Client: The target is an archaeal BlaI/MecI/CopY family transcriptional regulator, possibly one domain of it.

Target sequence: MFKNIGPLEREVLEILWSKKEATAREICTALEERGNRKAYSTIRTIMNRLVKKKVVSQRPDDNNRIYIYAPIYTKRELEKKIVHNLFGELLKRFEQSTISYLAEELSDNEEEIEKIKQKLAEMKNNV

Starting nanobody, numbered sequentially: EVQLVESGGGVVQPGGSLRLSCVASRISFRLYAMAWYRQTPGNQRDWLATISISGETMYADSVKGRFTVSRDNAKNTVYLQMNSLRPEDTALYYCRDLYYDYWGQGTLVTVSS

Predicted structure:
Amino acid sequence: MFKNIGPLEREVLEILWSKKEATAREICTALEERGNRKAYSTIRTIMNRLVKKKVVSQRPDDNNRIYIYAPIYTKRELEKKIVHNLFGELLKRFEQSTISYLAEELSDNEEEIEKIKQKLAEMKNNV
Amino acid sequence: EVQLVESGGGVVQPGGSLRLSCVASRISFRLYAMAWYRQTPGNQRDWLATISISGETMYADSVKGRFTVSRDNAKNTVYLQMNSLRPEDTALYYCRDLYYDYWGQGTLVTVSS
């Protein structure tokens, strides 16, 4: 089950996608260089949340004193998962309104609208 | 319990090539993002390459252009093609599934004349 990614968590992920791997201290330094200084303890908390959400992996260094973090998903993959889950929630809660709104916003042609509605209804079954 | 099994290590001359394989021990197990690491005695495991579940790749600067990671999802296998090998590439090579945090046992690569 995918979970929400907060603003600071997203900024940390952007750093991690650029660095490929990083320690919490390296992430803290990178945030500071971007003008968003945070306490080291805050960064460790954010990293723990991202690990629990299964969007970041961690491994201990050879001395088991610090963790090295890496992204589990690419930016594209994670964004696709976020959109997929949010859209699935819309379809579960507001199926007819969601399908109608999107189909009618994408086309003025009645035949095309019905094709789009069918495709959107099929996506509900996959979410 | 699922284990990753590396193979393809051996002794090769400088400038040579090797292809490492990493396969899940159970056919029903699905591999996620996979990474290759290497380790020399007394040192940390160094990250080399990652291939995402969709096939996107990333490489450490030290191996970019020489190593290529690929995957065959039908075989639940990930490969590391190593070209232009150098003596400093001598190490124990590991694969890892980043989602489940499974590691293989390692396969030894020795680059020596």

Consultant: All structures and binding outcomes here are computed predictions, not laboratory measurements.

Client: What does D to N at position 101, in the binder's CDR3, do?

Consultant: D101 only grazes target Q58. Predicted binding is improved. N101 hydrogen bonds to the Q58 backbone, probably because an amide can donate a hydrogen bond where a carboxylate cannot. The substitution is carried forward.

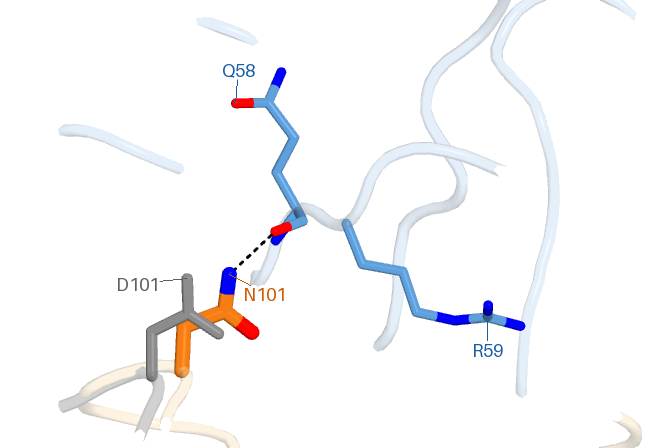
D to N at position 101 near target Q58 and R59, with the old side chain gray, the new one orange and target residues blue. Dashes in these pictures mark polar contacts in a single prediction; a bond that most other predictions lack is treated as absent in the text.

Client: How about S to F at position 54, in CDR2, with R to G at position 96, in CDR3?

Consultant: S54 hydrogen bonds to target E77, while R96 bonds to target S57 and rests against R59. The pair is predicted to weaken binding sharply, leaving no reliable pose. Neither new side chain can hydrogen bond, but either could be responsible.

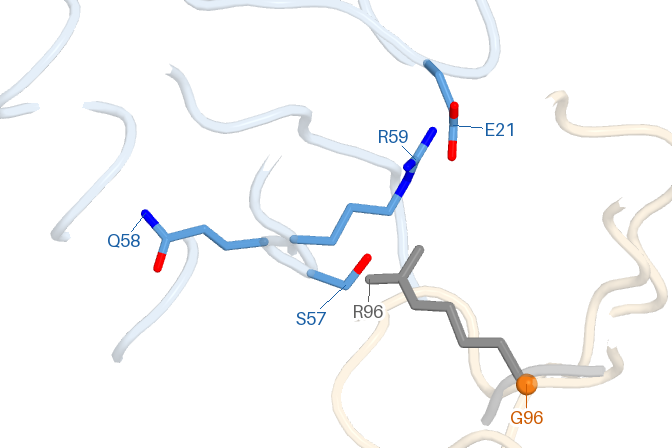
R to G at position 96, overlaid on the earlier pose, near target S57 and R59.

Client: And F to K at position 29, in CDR1, with M to D at position 58, in CDR2?

Consultant: F29 has no steady target contact, and M58 lies against target K20. This design is expected to be a stronger binder, so both substitutions stay. D58 adds a salt bridge to K20, while K29 makes no lasting contact. The charge pairing is a plausible cause, though it is not tested alone here.

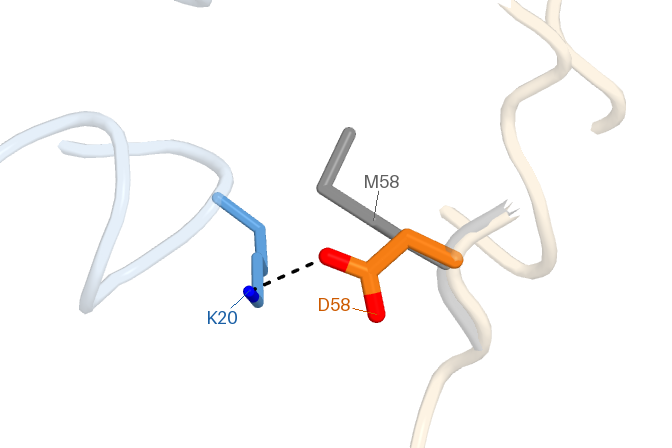
M to D at position 58 beside target K20.

Client: What about S to N at position 54?

Consultant: S54 hydrogen bonds to R76 and E77 on a target helix. The predicted effect is strongly negative, and no dependable pose emerges. Asparagine is polar too, so its extra size or different geometry may be the difficulty.

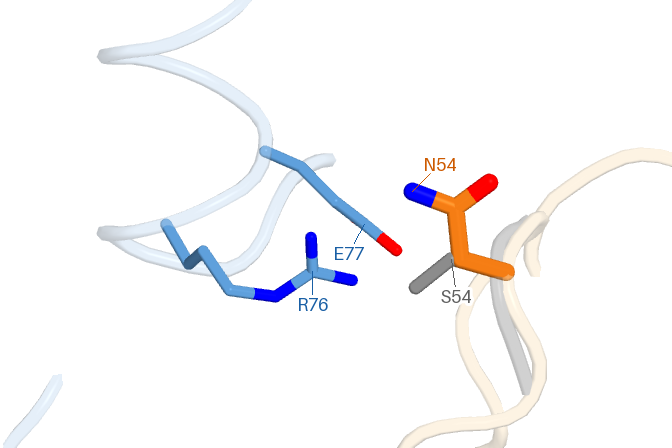
S to N at position 54, overlaid on the earlier pose, near target R76 and E77.

Client: And I to T at position 53, in CDR2?

Consultant: I53 nestles against target Y73 and E77. Predicted binding is greatly reduced. T53 makes a backbone hydrogen bond to E77 but gives up both packing contacts, suggesting that nonpolar bulk matters more here.

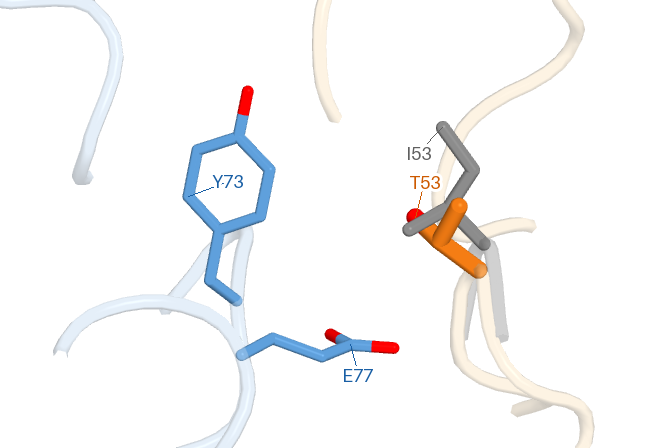
I to T at position 53 near target Y73 and E77.

Client: What comes of S to I at position 28, in CDR1, with S to H at position 52?

Consultant: S28 makes no steady contact, and S52 hydrogen bonds to target E77. Together they are predicted to strengthen binding, and both are kept. I28 makes no lasting contact either, but H52 bonds to the backbone of target I72 and leans on T74. Binder A33 now meets I72 and L98 gains a backbone bond to target S57, although I53 loses its packing. Histidine's reach may help, but its share cannot be separated.

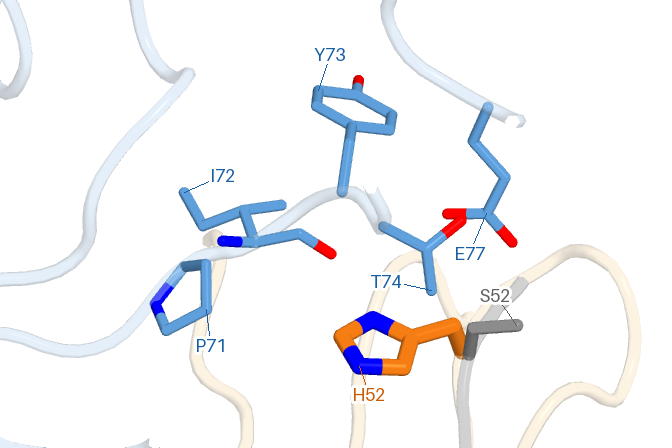
S to H at position 52 near target I72, T74 and E77.

Client: How about E to D at position 56, in CDR2, with N to F at position 101?

Consultant: E56 bonds to target T74 and forms a salt bridge with R76; N101 bonds to target S57 and Q58. This is expected to be a much weaker binder, with no trustworthy pose. Aspartate may fall short of its partners, or phenylalanine may be too bulky.

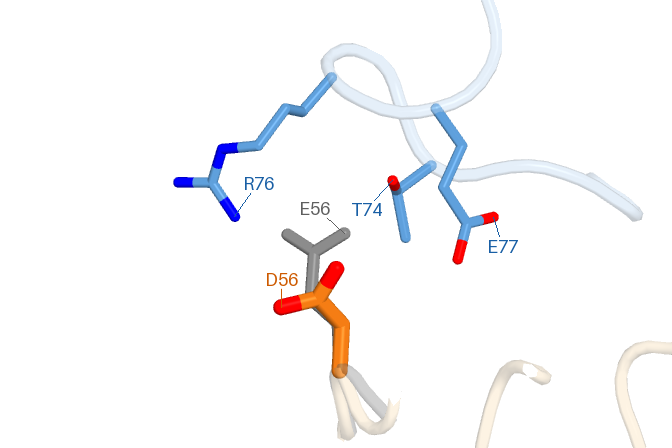
E to D at position 56, overlaid on the earlier pose, near target T74, R76 and E77.

Client: And I to P at position 53 with S to D at position 54?

Consultant: I53 now only brushes target E77, while S54 hydrogen bonds to it. Predicted binding is greatly reduced, and the placement becomes uncertain. Aspartate could repel E77, and proline could distort the loop.

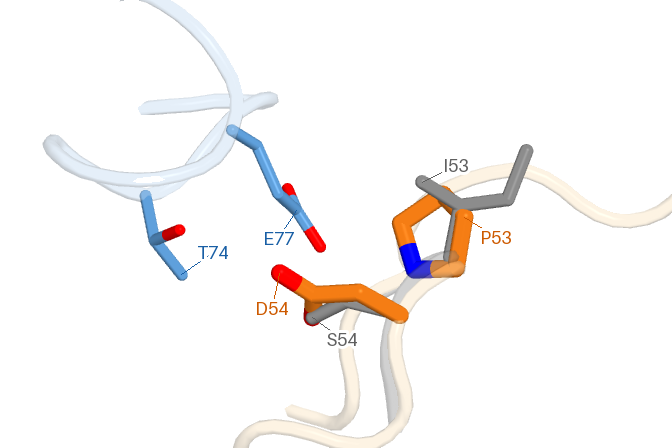
I to P at position 53 and S to D at position 54, overlaid on the earlier pose, near target T74 and E77.

Client: What does N to I at position 101 do?

Consultant: N101 bonds to target S57 and the Q58 backbone. Predicted binding is essentially unchanged, so N101 stays. I101 scarcely reaches either residue, so those bonds seem dispensable. Since both outdo or match a design that beats aspartate, shedding the negative charge may have mattered more.

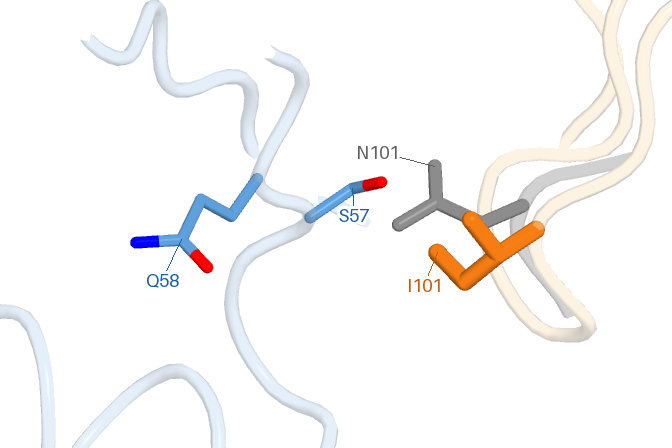
N to I at position 101 near target S57 and Q58.

Client: And D to S at position 58?

Consultant: D58 lies against target K20 in a salt bridge. The predicted effect is about neutral, and D58 is retained. S58 still touches K20 without the charge pairing, so the bridge appears optional.

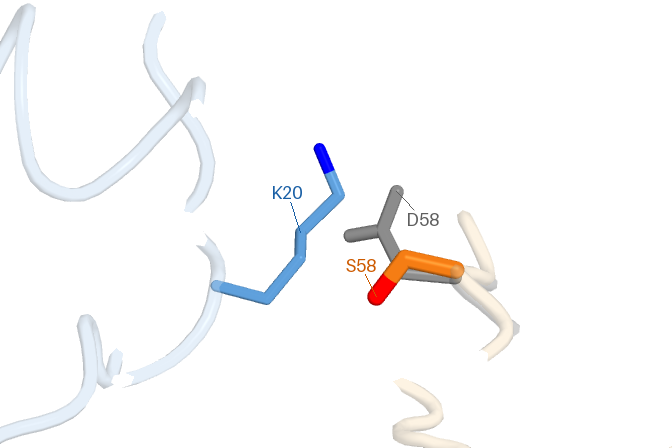
D to S at position 58 beside target K20.

Client: How about R to Y at position 96?

Consultant: R96 bonds to target S57 and contacts R59, despite their like charges. Binding is predicted to stay about the same, so R96 remains. Y96 keeps the R59 contact, and binder Y37 gains a hydrogen bond to R59. That and the removed repulsion may offset the lost S57 bond.

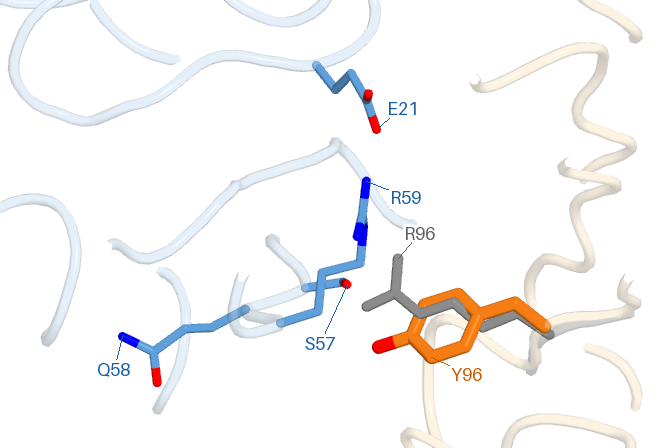
R to Y at position 96 near target S57 and R59.

Client: What about D to M at position 58?

Consultant: This also replaces the aspartate paired with target K20. It is predicted to weaken binding severely, with no credible pose. Since serine is tolerated, lost charge alone is an unlikely cause. A small polar residue may fit better, yet earlier designs accommodate methionine, and the contacts do not explain so large a drop.

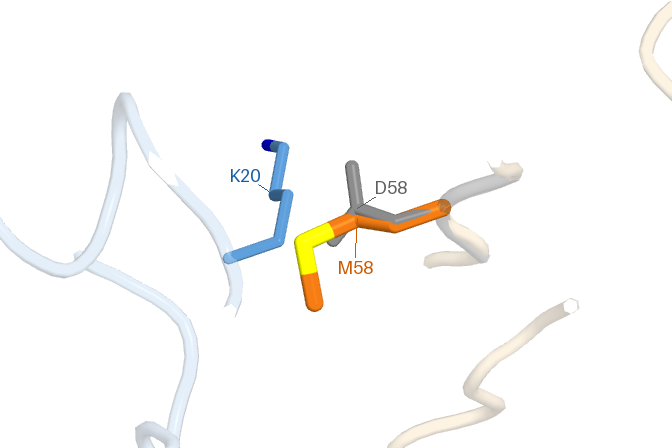
D to M at position 58, overlaid on the earlier pose, beside target K20.

Client: And S to N at position 54 with L to Q at position 98, in CDR3?

Consultant: S54 bonds to target E77; L98 sits against target S57 and bonds to it through the backbone. Predicted binding is reduced. N54 bonds to target T74 and keeps a backbone bond to E77, but loses the side-chain one. Q98 bonds to S57 and the target's P71 backbone. These additions apparently fail to replace serine's bond, leucine's packing, or both.

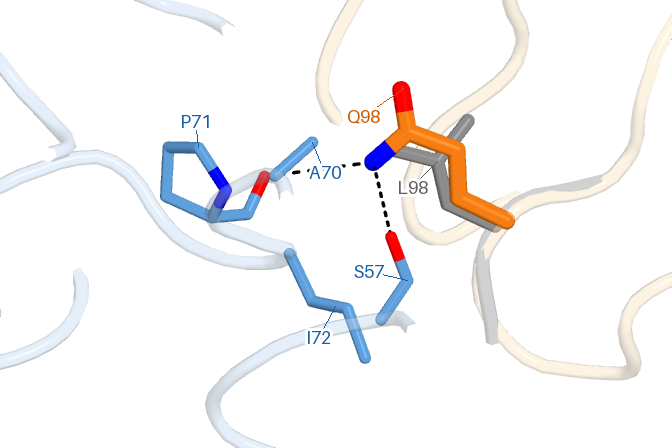
L to Q at position 98 near target S57 and P71.

Client: What comes of R to D at position 96 with L to I at position 98?

Consultant: Both original residues engage target S57, and R96 also touches R59. The predicted effect is strongly negative, with no convincing pose. Aspartate might complement R59 in charge, but perhaps it is too short, or isoleucine's branching disturbs the fit.

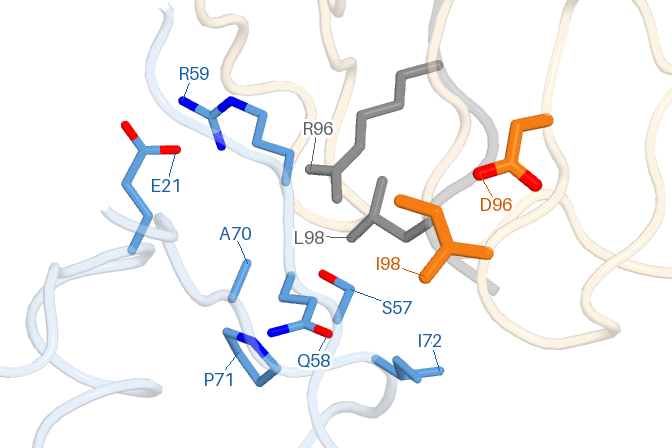
R to D at position 96 and L to I at position 98 near target S57, Q58 and R59.

Client: How about H to L at position 52 with I to V at position 53?

Consultant: H52 bonds to the target's I72 backbone and touches T74, while I53 skims E77. A far weaker binder is expected, and its position is unresolved. Leucine cannot make histidine's hydrogen bond, though the smaller valine may also contribute.

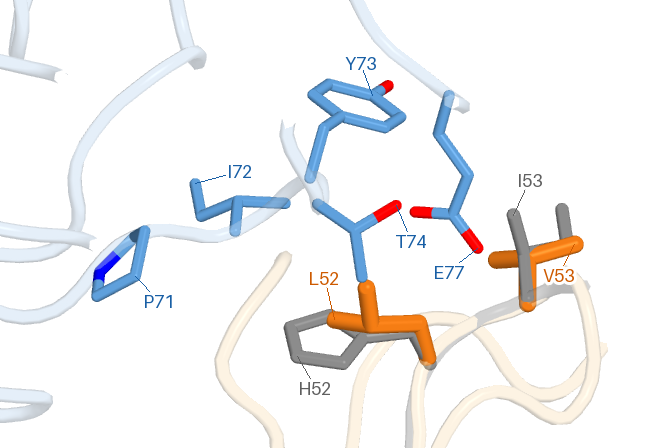
H to L at position 52 and I to V at position 53, overlaid on the earlier pose, near target I72, T74 and E77.

Client: And Y to G at position 32, in CDR1, with H to K at position 52?

Consultant: Y32 rests on target Y73, and H52 engages target I72 and T74. Predicted binding is heavily reduced, without a reliable pose. Glycine removes an aromatic contact, and flexible lysine may be a poor replacement for histidine's ring.

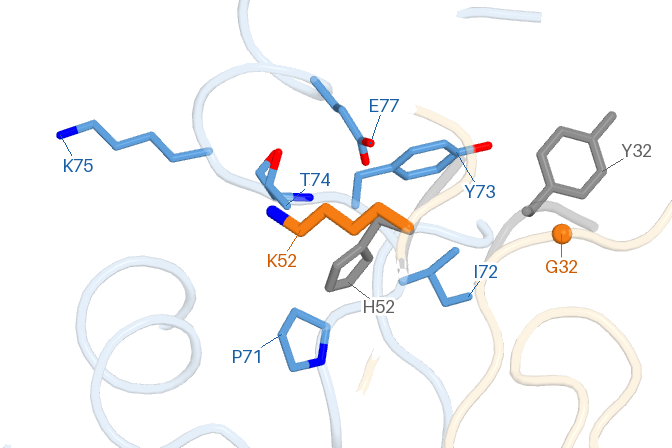
Y to G at position 32 and H to K at position 52, overlaid on the earlier pose, near target I72, Y73 and T74.

Client: What does S to T at position 54 do?

Consultant: S54 bonds to target E77 through both backbone and side chain. The substitution is predicted to weaken binding. T54 keeps those bonds, so its own contacts do not explain the result. The added methyl may shift the binder, as L98 loses its backbone bond to target S57.

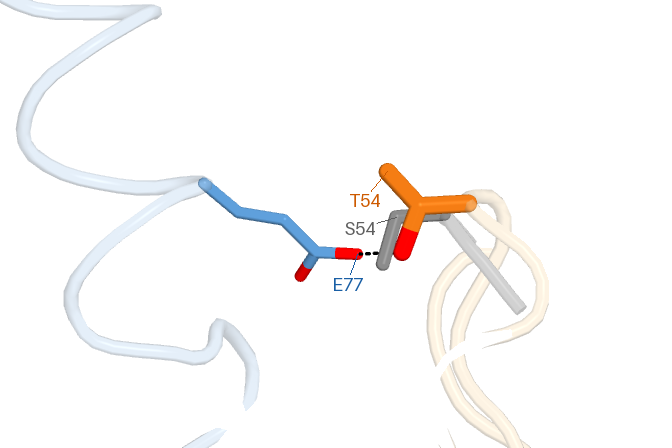
S to T at position 54 beside target E77.

Client: And A to L at position 33, in CDR1, with H to Q at position 52?

Consultant: A33 touches target I72, whose backbone bonds to H52. This design is expected to be a much weaker binder, and no pose is well supported. Leucine may crowd I72, or glutamine may not reproduce histidine's fit.

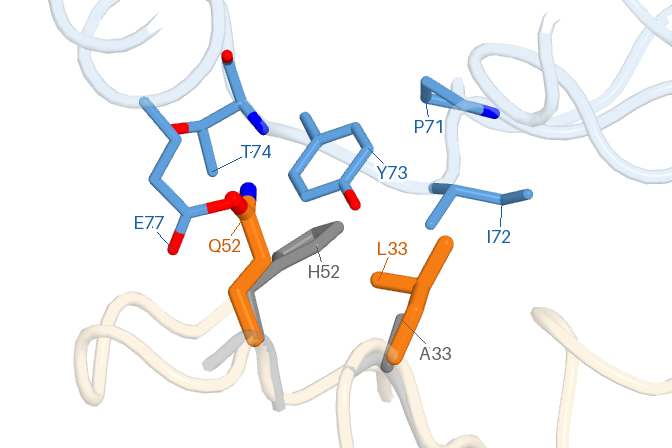
A to L at position 33 and H to Q at position 52, overlaid on the earlier pose, near target I72 and T74.

Client: Which design comes out best overall?

Consultant: The one carrying I28, K29, H52, D58 and N101. Its predicted binding is greatly improved over the start, and its modelled interface is confident.

Final sequence: EVQLVESGGGVVQPGGSLRLSCVASRIIKRLYAMAWYRQTPGNQRDWLATIHISGETDYADSVKGRFTVSRDNAKNTVYLQMNSLRPEDTALYYCRDLYYNYWGQGTLVTVSS

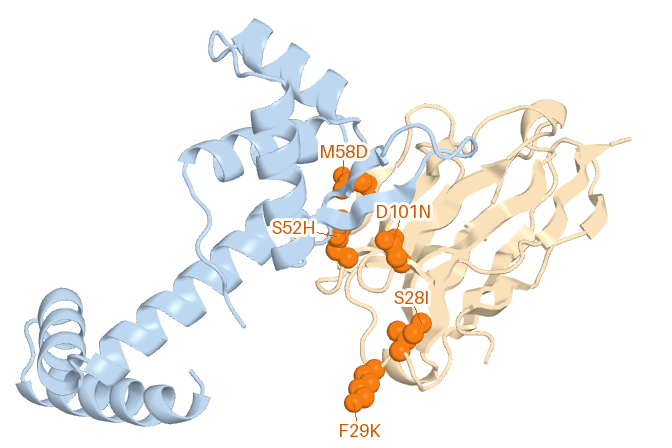
The final complex, with the target pale blue, the binder pale orange and side chains that differ from the start as orange spheres.

Client: What does this target want from a binder?

Consultant: The predictions favor a closely fitted CDR2 along target I72 to E77. Serine at binder position 54, bonding to E77, fares better than asparagine or threonine, and isoleucine at 53 better than threonine. They also favor H52 against target I72 and T74, E56 paired with target R76, and Y32 and A33 against target Y73 and I72, although these positions change only in paired substitutions.

Facing target K20, position 58 suits a small polar residue, aspartate or serine. Along the target's S57 to R59 strand, the predictions accept arginine or tyrosine at 96 and uncharged asparagine or isoleucine at 101, with leucine retained at 98. The untested binder residues Y37, Q39, Q44, R45, W47 and W103 add framework contacts around target K20, E21, R59 and D62, while binder Y99 meets target K54 and I72.

The predictions argue against enlarging position 54, making 53 polar or restoring methionine at 58, and against assuming that an extra hydrogen bond outweighs lost packing.